Researcher: The target is a glutaredoxin domain-containing protein from the Terrabacteria group: MTQDRGASLGLSEGIIIYGTDWCPDCIRARRFLDRNKVAYTWIDTDKDRLAEAFVRHSNNGKRIVPTILFPDGTILAEPSDQALAEKLELPE

The starting antibody Fv, with heavy (HC) and light (LC) chains each numbered sequentially, is: VH: EVQLVQSGAEVKKPGASVKVSCKASGYTITDYMIHWVRQAPGQGLEWIGGILASEDETFYRRKFQGRVTMTADTSTSTVYMELSSLRSEDTAVYYCARALSKNTPAFGYWGQGTLVTVSS VL: DVQVTQSPSSLSASVGDRVTITCRSSQSFNGPVPSLLLSWYLHKPGKAPQLLIYEASNRASGVPDRFSGSGSGTDFTLTISSLQPEDFATYYCQQLDDDPWTFGQGTKVEIK

Here is the predicted structure of the unmutated complex.
């Protein structure tokens, strides 16, 4: 999407969702991004110990999923659809 | 207090379908998946699949794909599992279950079970 | 699919005995330490399964401290330090790391 600010970063990194397939909030977040045609990389923390460690480090030692890393370096943990819309400058 | 209450026992013939209900209370049903697990006589526990009602998302174990359908009625906080083309080996107690918490997938809450008997 | 195999299939024990049940995964997952998403359940006929241990070693709320879990990689253990009358049941491990989620075949603990 030409209006996706994440896709314009020079570091080749886009939006990254760290999470698990069993997590309801992970499903909701991915569905929200899919509906809005926002590209992202999915990393399953159940299969990647370094990714799980990153999630815990980002959340004061707690495994909180989804943890979403944005190209500008900000991290949102368990964001609502509204929080995602605001971060991505999408309509409500 | 989280509770999962299932529908009563069913007796079916081979080739029929069965629809088992699981009514949830004590939490917001759209916040968690409901999973289904069965135990055939003399056998262990077997995960069938699950549903996240808020997103209309279903996940079926491959061996059940095409025979199982899970649906939800959020207005009554009830999830349903329908298994079609029943065979005698589908005789089992069917349980609904929910994860312990949003970040812990172990099944901390279980329905009381529904016996489905498939016999000619 | 990841299979988990319990040992023994059954055992006879007396009240007060120390009981150890093992669960072995058919494969280790990628990385230096595989996922710890292994759970243990207690199941009695006519009742719903009851969660005992999650993430290999954490006791669920209300579970007595005589139950403990340990292990990593492919080998996991449930220990009951002093068996009580209410502990005669079938015990199941479950891996939640890889789809499909699979249970062990069960270990029946019977009174001697």
């Amino acid at each position: 999407m030409t209006q996706d600010r994440g896709a314009s970063l020079g570091l080749s990194e886009g939006i990254i969702i760290y999470g698990t397939d069993w997590c309801p909030d992970c499903i909701r977040a991915r569905r929200f991004l899919d509906r809005n045609k926002v590209a992202y990389t999915w990393i399953d923390t159940d299969k990647d110990r370094l990714a799980e460690a990153f999630v815990r480090h980002s959340n004061n030692g707690k495994r909180i999923v989804p943890t979403i890393l944005f190209p500008d370096g900000t991290i949102l943990a368990e964001p609502s659809d509204q929080a995602l819309a605001e971060k991505l400058e999408l309509p409500e | 207090e989280v509770q999962l209450v299932q529908s009563g026992a069913e007796v079916k013939k081979p080739g029929a379908s069965v629809k088992v209900s699981c009514k949830a209370s004590g939490y917001t049903i759209t916040d968690y998946m409901i999973h289904w697990v069965r135990q055939a006589p003399g056998q262990g526990l077997e995960w069938i699949g699950g549903i996240l009602a808020s997103e209309d998302e279903t996940f079926y174990r491959r061996k059940f794909q095409g025979r199982v359908t899970m649906t939800a009625d959020t207005s009554t906080s009830t999830v349903y599992m329908e298994l079609s083309s029943l065979r005698s080996e589908d005789t089992a107690v069917y349980y609904c279950a929910r994860a312990l918490s949003k970040n812990t997938p172990a099944f901390g809450y279980w329905g009381q079970g529904t016996l489905v008997t498939v016999s000619s | 699919d990841v299979q988990v195999t319990q040992s023994p299939s059954s055992l006879s024990a007396s009240v007060g005995d120390r009981v150890t049940i093992t669960c072995r995964s058919s494969q280790s997952f990628n990385g230096p330490v595989p996922s710890l998403l292994l759970s243990w359940y207690l199941h009695k006929p006519g009742k719903a399964p009851q969660l005992l241990i999650y993430e290999a070693s954490n006791r669920a709320s209300g579970v007595p401290d005589r139950f403990s879990g340990s292990g990593s990689g492919t080998d996991f253990t449930l220990t009951i330090s002093s068996l009580q009358p209410e502990d005669f049941a079938t015990y199941y491990c479950q891996q939640l790391d890889d789809d499909p989620w699979t249970f062990g075949q069960g270990t029946k603990v019977e009174i001697k």

Modeller: All structures and binding changes here are computational predictions, not experimental observations.

Researcher: What does LC D99F, in CDR-L3, do?

Modeller: The aspartate's contacts are unknown, since the starting Fv has no reliable placement. The variant outperforms it in silico and becomes the parent sequence. LC F99 rests against target D21 and W22. An aromatic ring probably suits the tryptophan and avoids putting two acids together.

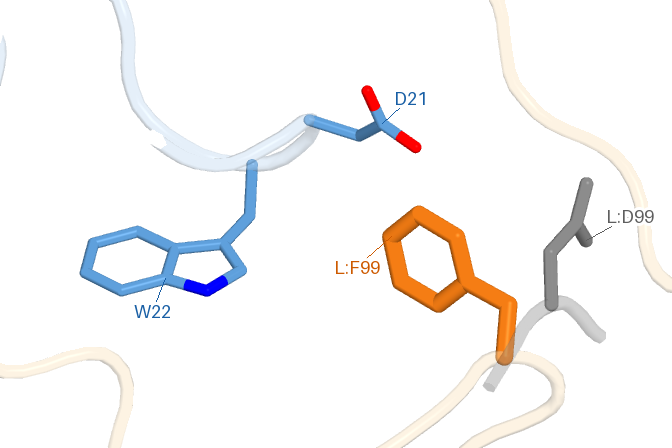
LC D99F beside target D21 and W22, with the old side chain gray, the new one orange and target residues blue. The close-ups each come from a single predicted structure, whose polar contacts are dashed; the description keeps to bonds found in a majority of the models.

Researcher: What about HC D31S with HC S54R?

Modeller: HC D31 in CDR-H1 grazes target P24 and R28, and HC S54 in CDR-H2 grazes R28. The pair is predicted to bind much more weakly, with no dependable pose. Making the surroundings of target R28 more positive may cause repulsion, but neither swap is isolated.

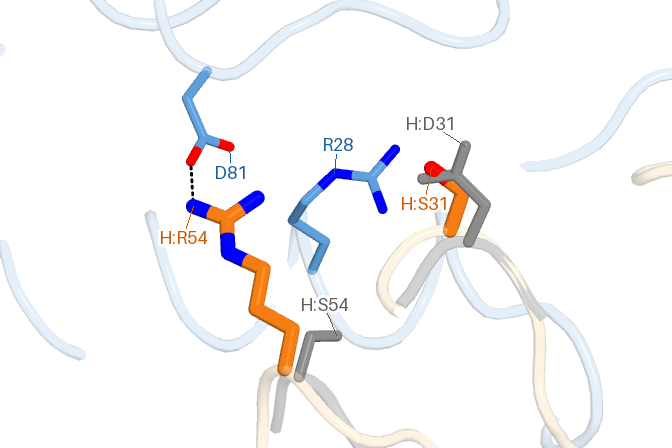
HC S54R and D31S with target R28 and D81.

Researcher: And LC V33P, in CDR-L1?

Modeller: The valine leans on target R49. The swap is predicted to be harmless, but brings no gain and is not kept. Proline makes no lasting contact, suggesting the valine's is dispensable.

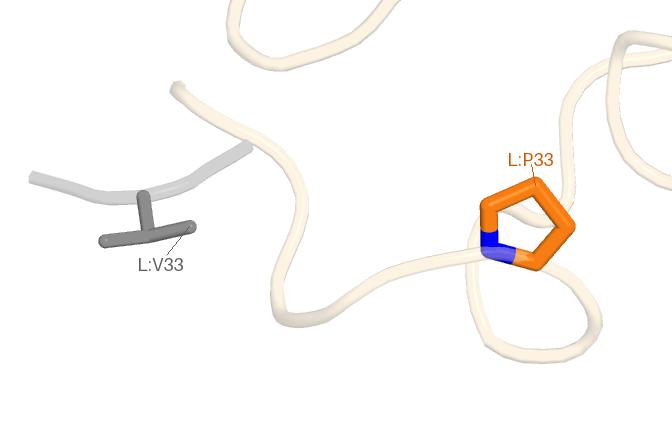
LC V33P in overlay, with no target residue close enough to draw.

Researcher: How does HC D31E fare with LC P34Y?

Modeller: HC D31 brushes target P24 and R28, while LC P34 brushes target R49. Predicted binding is about the same, so the parent sequence stays. Glutamate preserves the charge and light contacts, tyrosine finds no steady partner, and LC D98 now meets target K47. Both swapped positions seem peripheral.

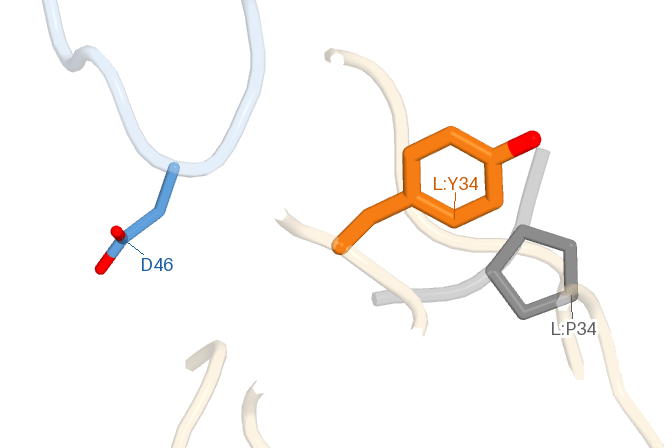
LC P34Y in overlay, with target D46.

Researcher: The next step combines HC L52F and LC F99T.

Modeller: HC L52 sits against target P24 and I27, and LC F99 against target D21 and W22. This variant underperforms badly in silico and cannot be placed reliably. Crowding at HC 52, losing the ring at LC 99, or both could be responsible.

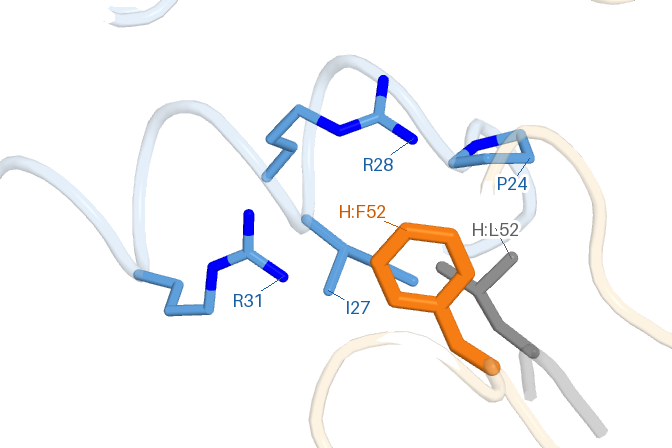
HC L52F among target P24, I27, R28 and R31.

Researcher: What happens with HC P105W, in CDR-H3?

Modeller: The proline lies against target W22. Replacing it is predicted to impair binding severely, and no convincing pose remains. Tryptophan may be too large here, and the loop may need proline's rigidity.

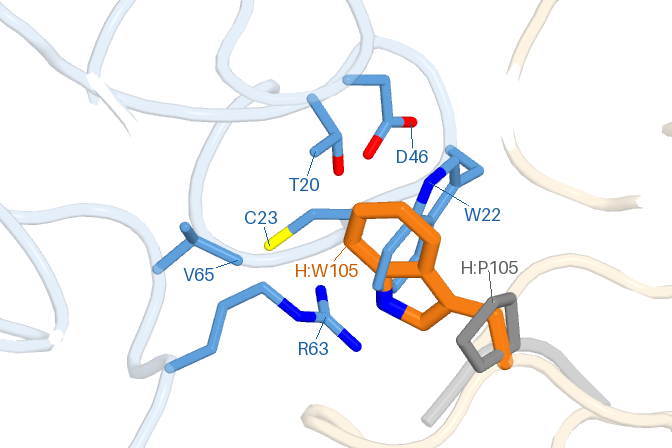
HC P105W in overlay, with target T20, W22, C23, D46, R63 and V65.

Researcher: And HC M33P together with HC N103K?

Modeller: HC M33 touches target W22. HC N103 hydrogen-bonds to target E78 and the V65 backbone, and has a backbone hydrogen bond with target R63. The pair is predicted to be very harmful, leaving the pose uncertain. Proline could distort CDR-H1, and lysine's side chain cannot accept hydrogen bonds as an amide does, so either might contribute.

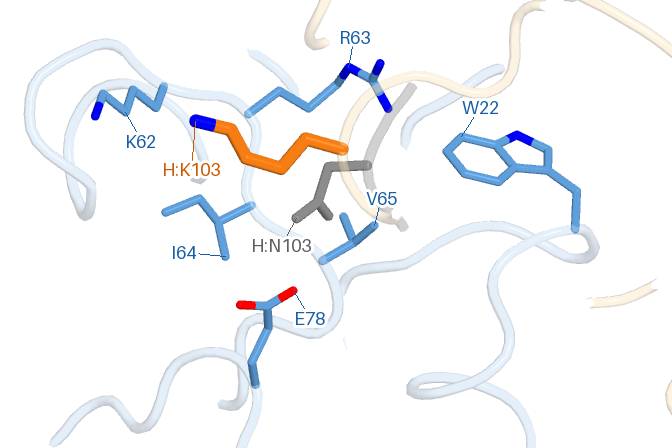
HC N103K in overlay, with target W22, K62, R63, I64, V65 and E78.

Researcher: What does HC L52Y do alone?

Modeller: It replaces the leucine that meets target P24 and I27. The variant is predicted to bind more weakly, and its contacts cannot be assigned. Both variants with a ring here lose ground, which suggests this nonpolar patch prefers a smaller, aliphatic side chain.

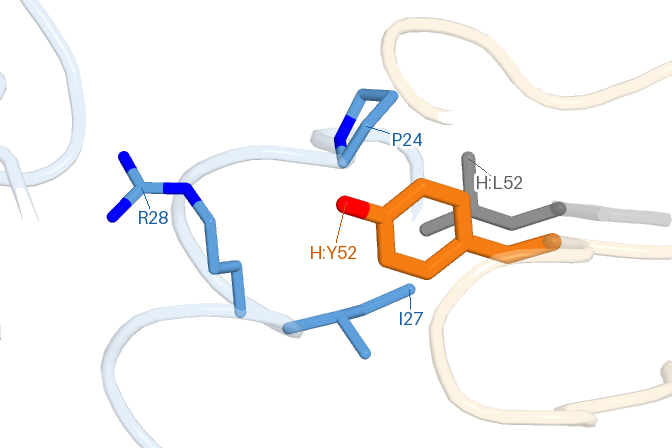
HC L52Y with target P24, I27 and R28.

Researcher: How about HC E55D plus LC N30Q?

Modeller: HC E55 lies along target I27, R28 and R31, with a backbone hydrogen bond to R31. LC N30 touches target K47. Together the swaps are predicted to impair binding greatly, and no trustworthy pose emerges. Both keep their functional groups, so length probably matters at one or both positions.

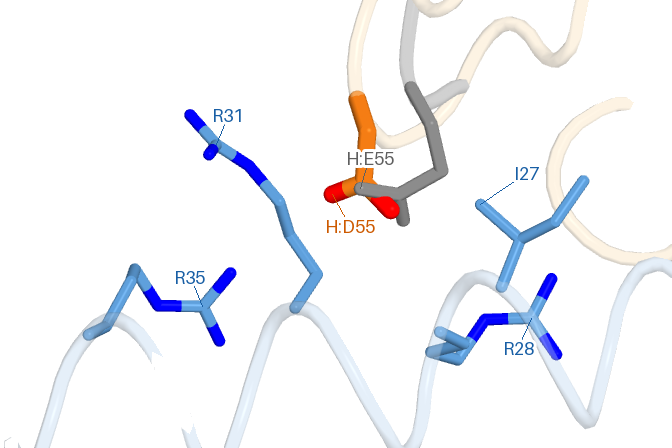
HC E55D with target I27, R28, R31 and R35.

Researcher: What comes of LC P32Y with LC P100T?

Modeller: Neither proline contacts the target consistently. This step is predicted to improve binding, and both swaps enter the parent sequence. LC Y32 lies against target K47 and R49, while LC T100 has no regular partner. LC F29 also reaches target K47, and LC L37 meets target W22 and D46. Meanwhile HC M33 leaves target W22, and HC E55 leaves target I27. A ring against long basic side chains plausibly helps, though removing either proline could also reshape the loops.

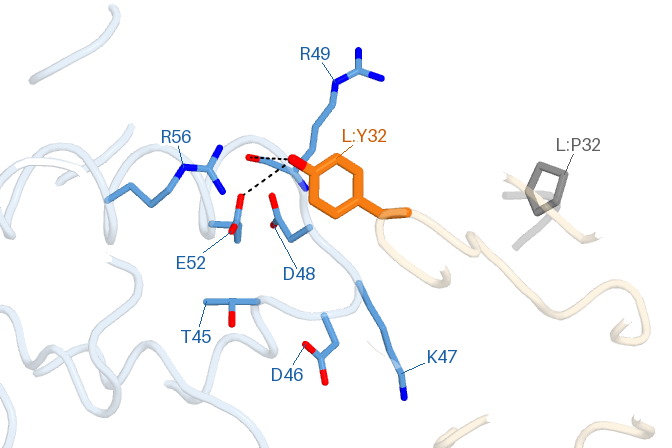
LC P32Y in overlay, with target T45, D46, K47, D48, R49, E52 and R56.

Researcher: And HC E55R with LC Y32K?

Modeller: HC E55 now touches target R28 and R31, forms a salt bridge with R35 and sits near the acidic D81. LC Y32 covers target K47 and R49. In silico, the pair underperforms by a wide margin. HC R55 pairs with target D81 but faces the like charge of R35. LC K32 holds no contact, although LC L36 gains one with target R63. The likely costs are the lost R35 bridge and the lost ring, in unknown proportions.

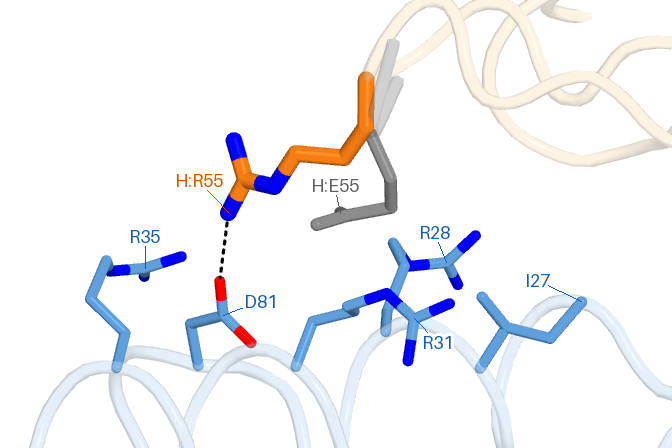
HC E55R with target I27, R28, R31, R35 and D81.

Researcher: What about HC I29F, in CDR-H1?

Modeller: The isoleucine has no persistent target contact. The swap is predicted to be helpful and is carried forward. Phenylalanine has none either, so contacts do not explain the gain; it may support the loop from within.

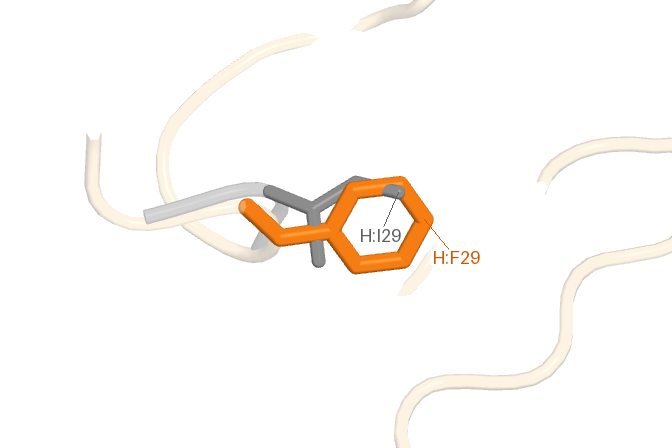
HC I29F, with no target residue near enough to show.

Researcher: How do HC T58A and HC N103Q do together?

Modeller: HC T58 has no steady partner, while HC N103 hydrogen-bonds with target R63, V65 and E78. The variant is predicted to bind more tightly and becomes the parent sequence. HC Q103 keeps those bonds and also nestles against target I64 and V65, while HC A58 stays unengaged. The longer amide may fit more snugly, but the gain belongs to the pair.

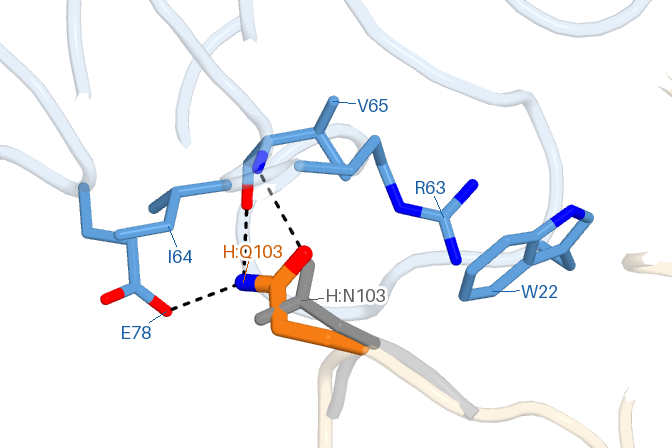
HC N103Q with target W22, R63, I64, V65 and E78.

Researcher: And HC Q103Y, at that same position?

Modeller: Glutamine holds target R63, I64, V65 and E78. Tyrosine underperforms it in silico. It touches target I64 and hydrogen-bonds to E78 but loses the bonds to R63 and V65, and HC K102 no longer presses against target D25. A ring apparently cannot reproduce the amide's bonding pattern.

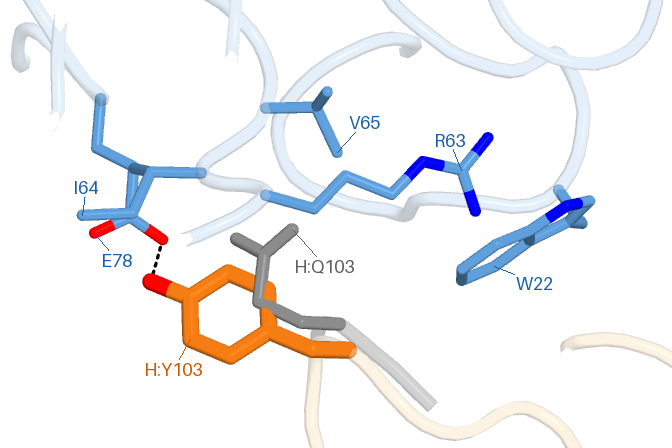
HC Q103Y with target W22, R63, I64, V65 and E78.

Researcher: What does LC G31L do?

Modeller: This CDR-L1 glycine makes no stable contact. The swap is predicted to be neutral and is not kept. Leucine reaches target D46 and LC N30 meets target K47, but LC D98 loses its salt bridge to K47, and HC Q103 its backbone bond with target R63. These changes may cancel out.

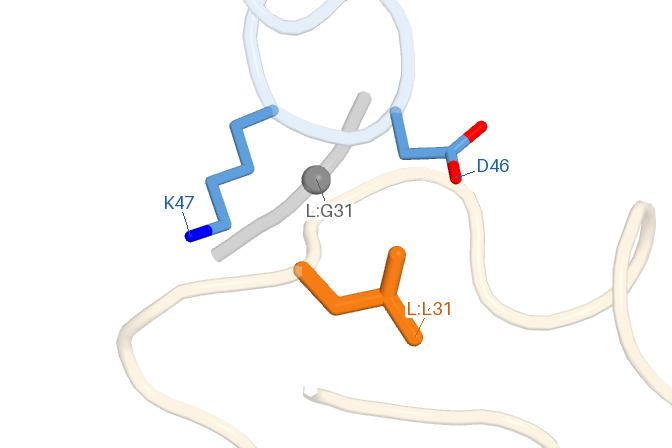
LC G31L with target D46 and K47.

Researcher: Which design ranks highest overall?

Modeller: The one carrying HC I29F, T58A and N103Q with LC P32Y, D99F and P100T. It has a confidently modelled interface and far outperforms the start in silico: VH: EVQLVQSGAEVKKPGASVKVSCKASGYTFTDYMIHWVRQAPGQGLEWIGGILASEDEAFYRRKFQGRVTMTADTSTSTVYMELSSLRSEDTAVYYCARALSKQTPAFGYWGQGTLVTVSS VL: DVQVTQSPSSLSASVGDRVTITCRSSQSFNGYVPSLLLSWYLHKPGKAPQLLIYEASNRASGVPDRFSGSGSGTDFTLTISSLQPEDFATYYCQQLDDFTWTFGQGTKVEIK

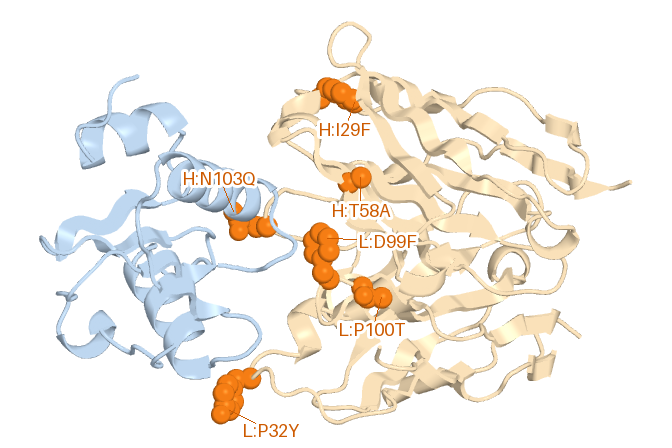
The final complex, with the target pale blue, the binder pale orange and side chains that differ from the start as orange spheres.

Researcher: So what does this target want from a binder?

Modeller: The predictions favor a nonpolar cradle for target W22, built from an aromatic LC F99 along with LC L37, L96, W101 and HC P105. They favor leucine at HC 52 against target P24 and I27, and an amide at HC 103 that bonds with target E78 and the V65 backbone. Glutamine there and tyrosine at LC 32, against target R49, both feature in the best design, though each arrives with a second swap.

Complementary charges complete the modelled interface: HC E55 and E57 pair with target R35 and R31 respectively, HC K102 with target D25, and LC D98 with target K47.

Single swaps argue against bulky aromatics at HC 52, 103 and 105. Paired swaps caution, less directly, against shortening HC E55 or reversing its charge, removing the rings at LC 32 and 99, and adding positive charge around HC 31 and 54, near target R28.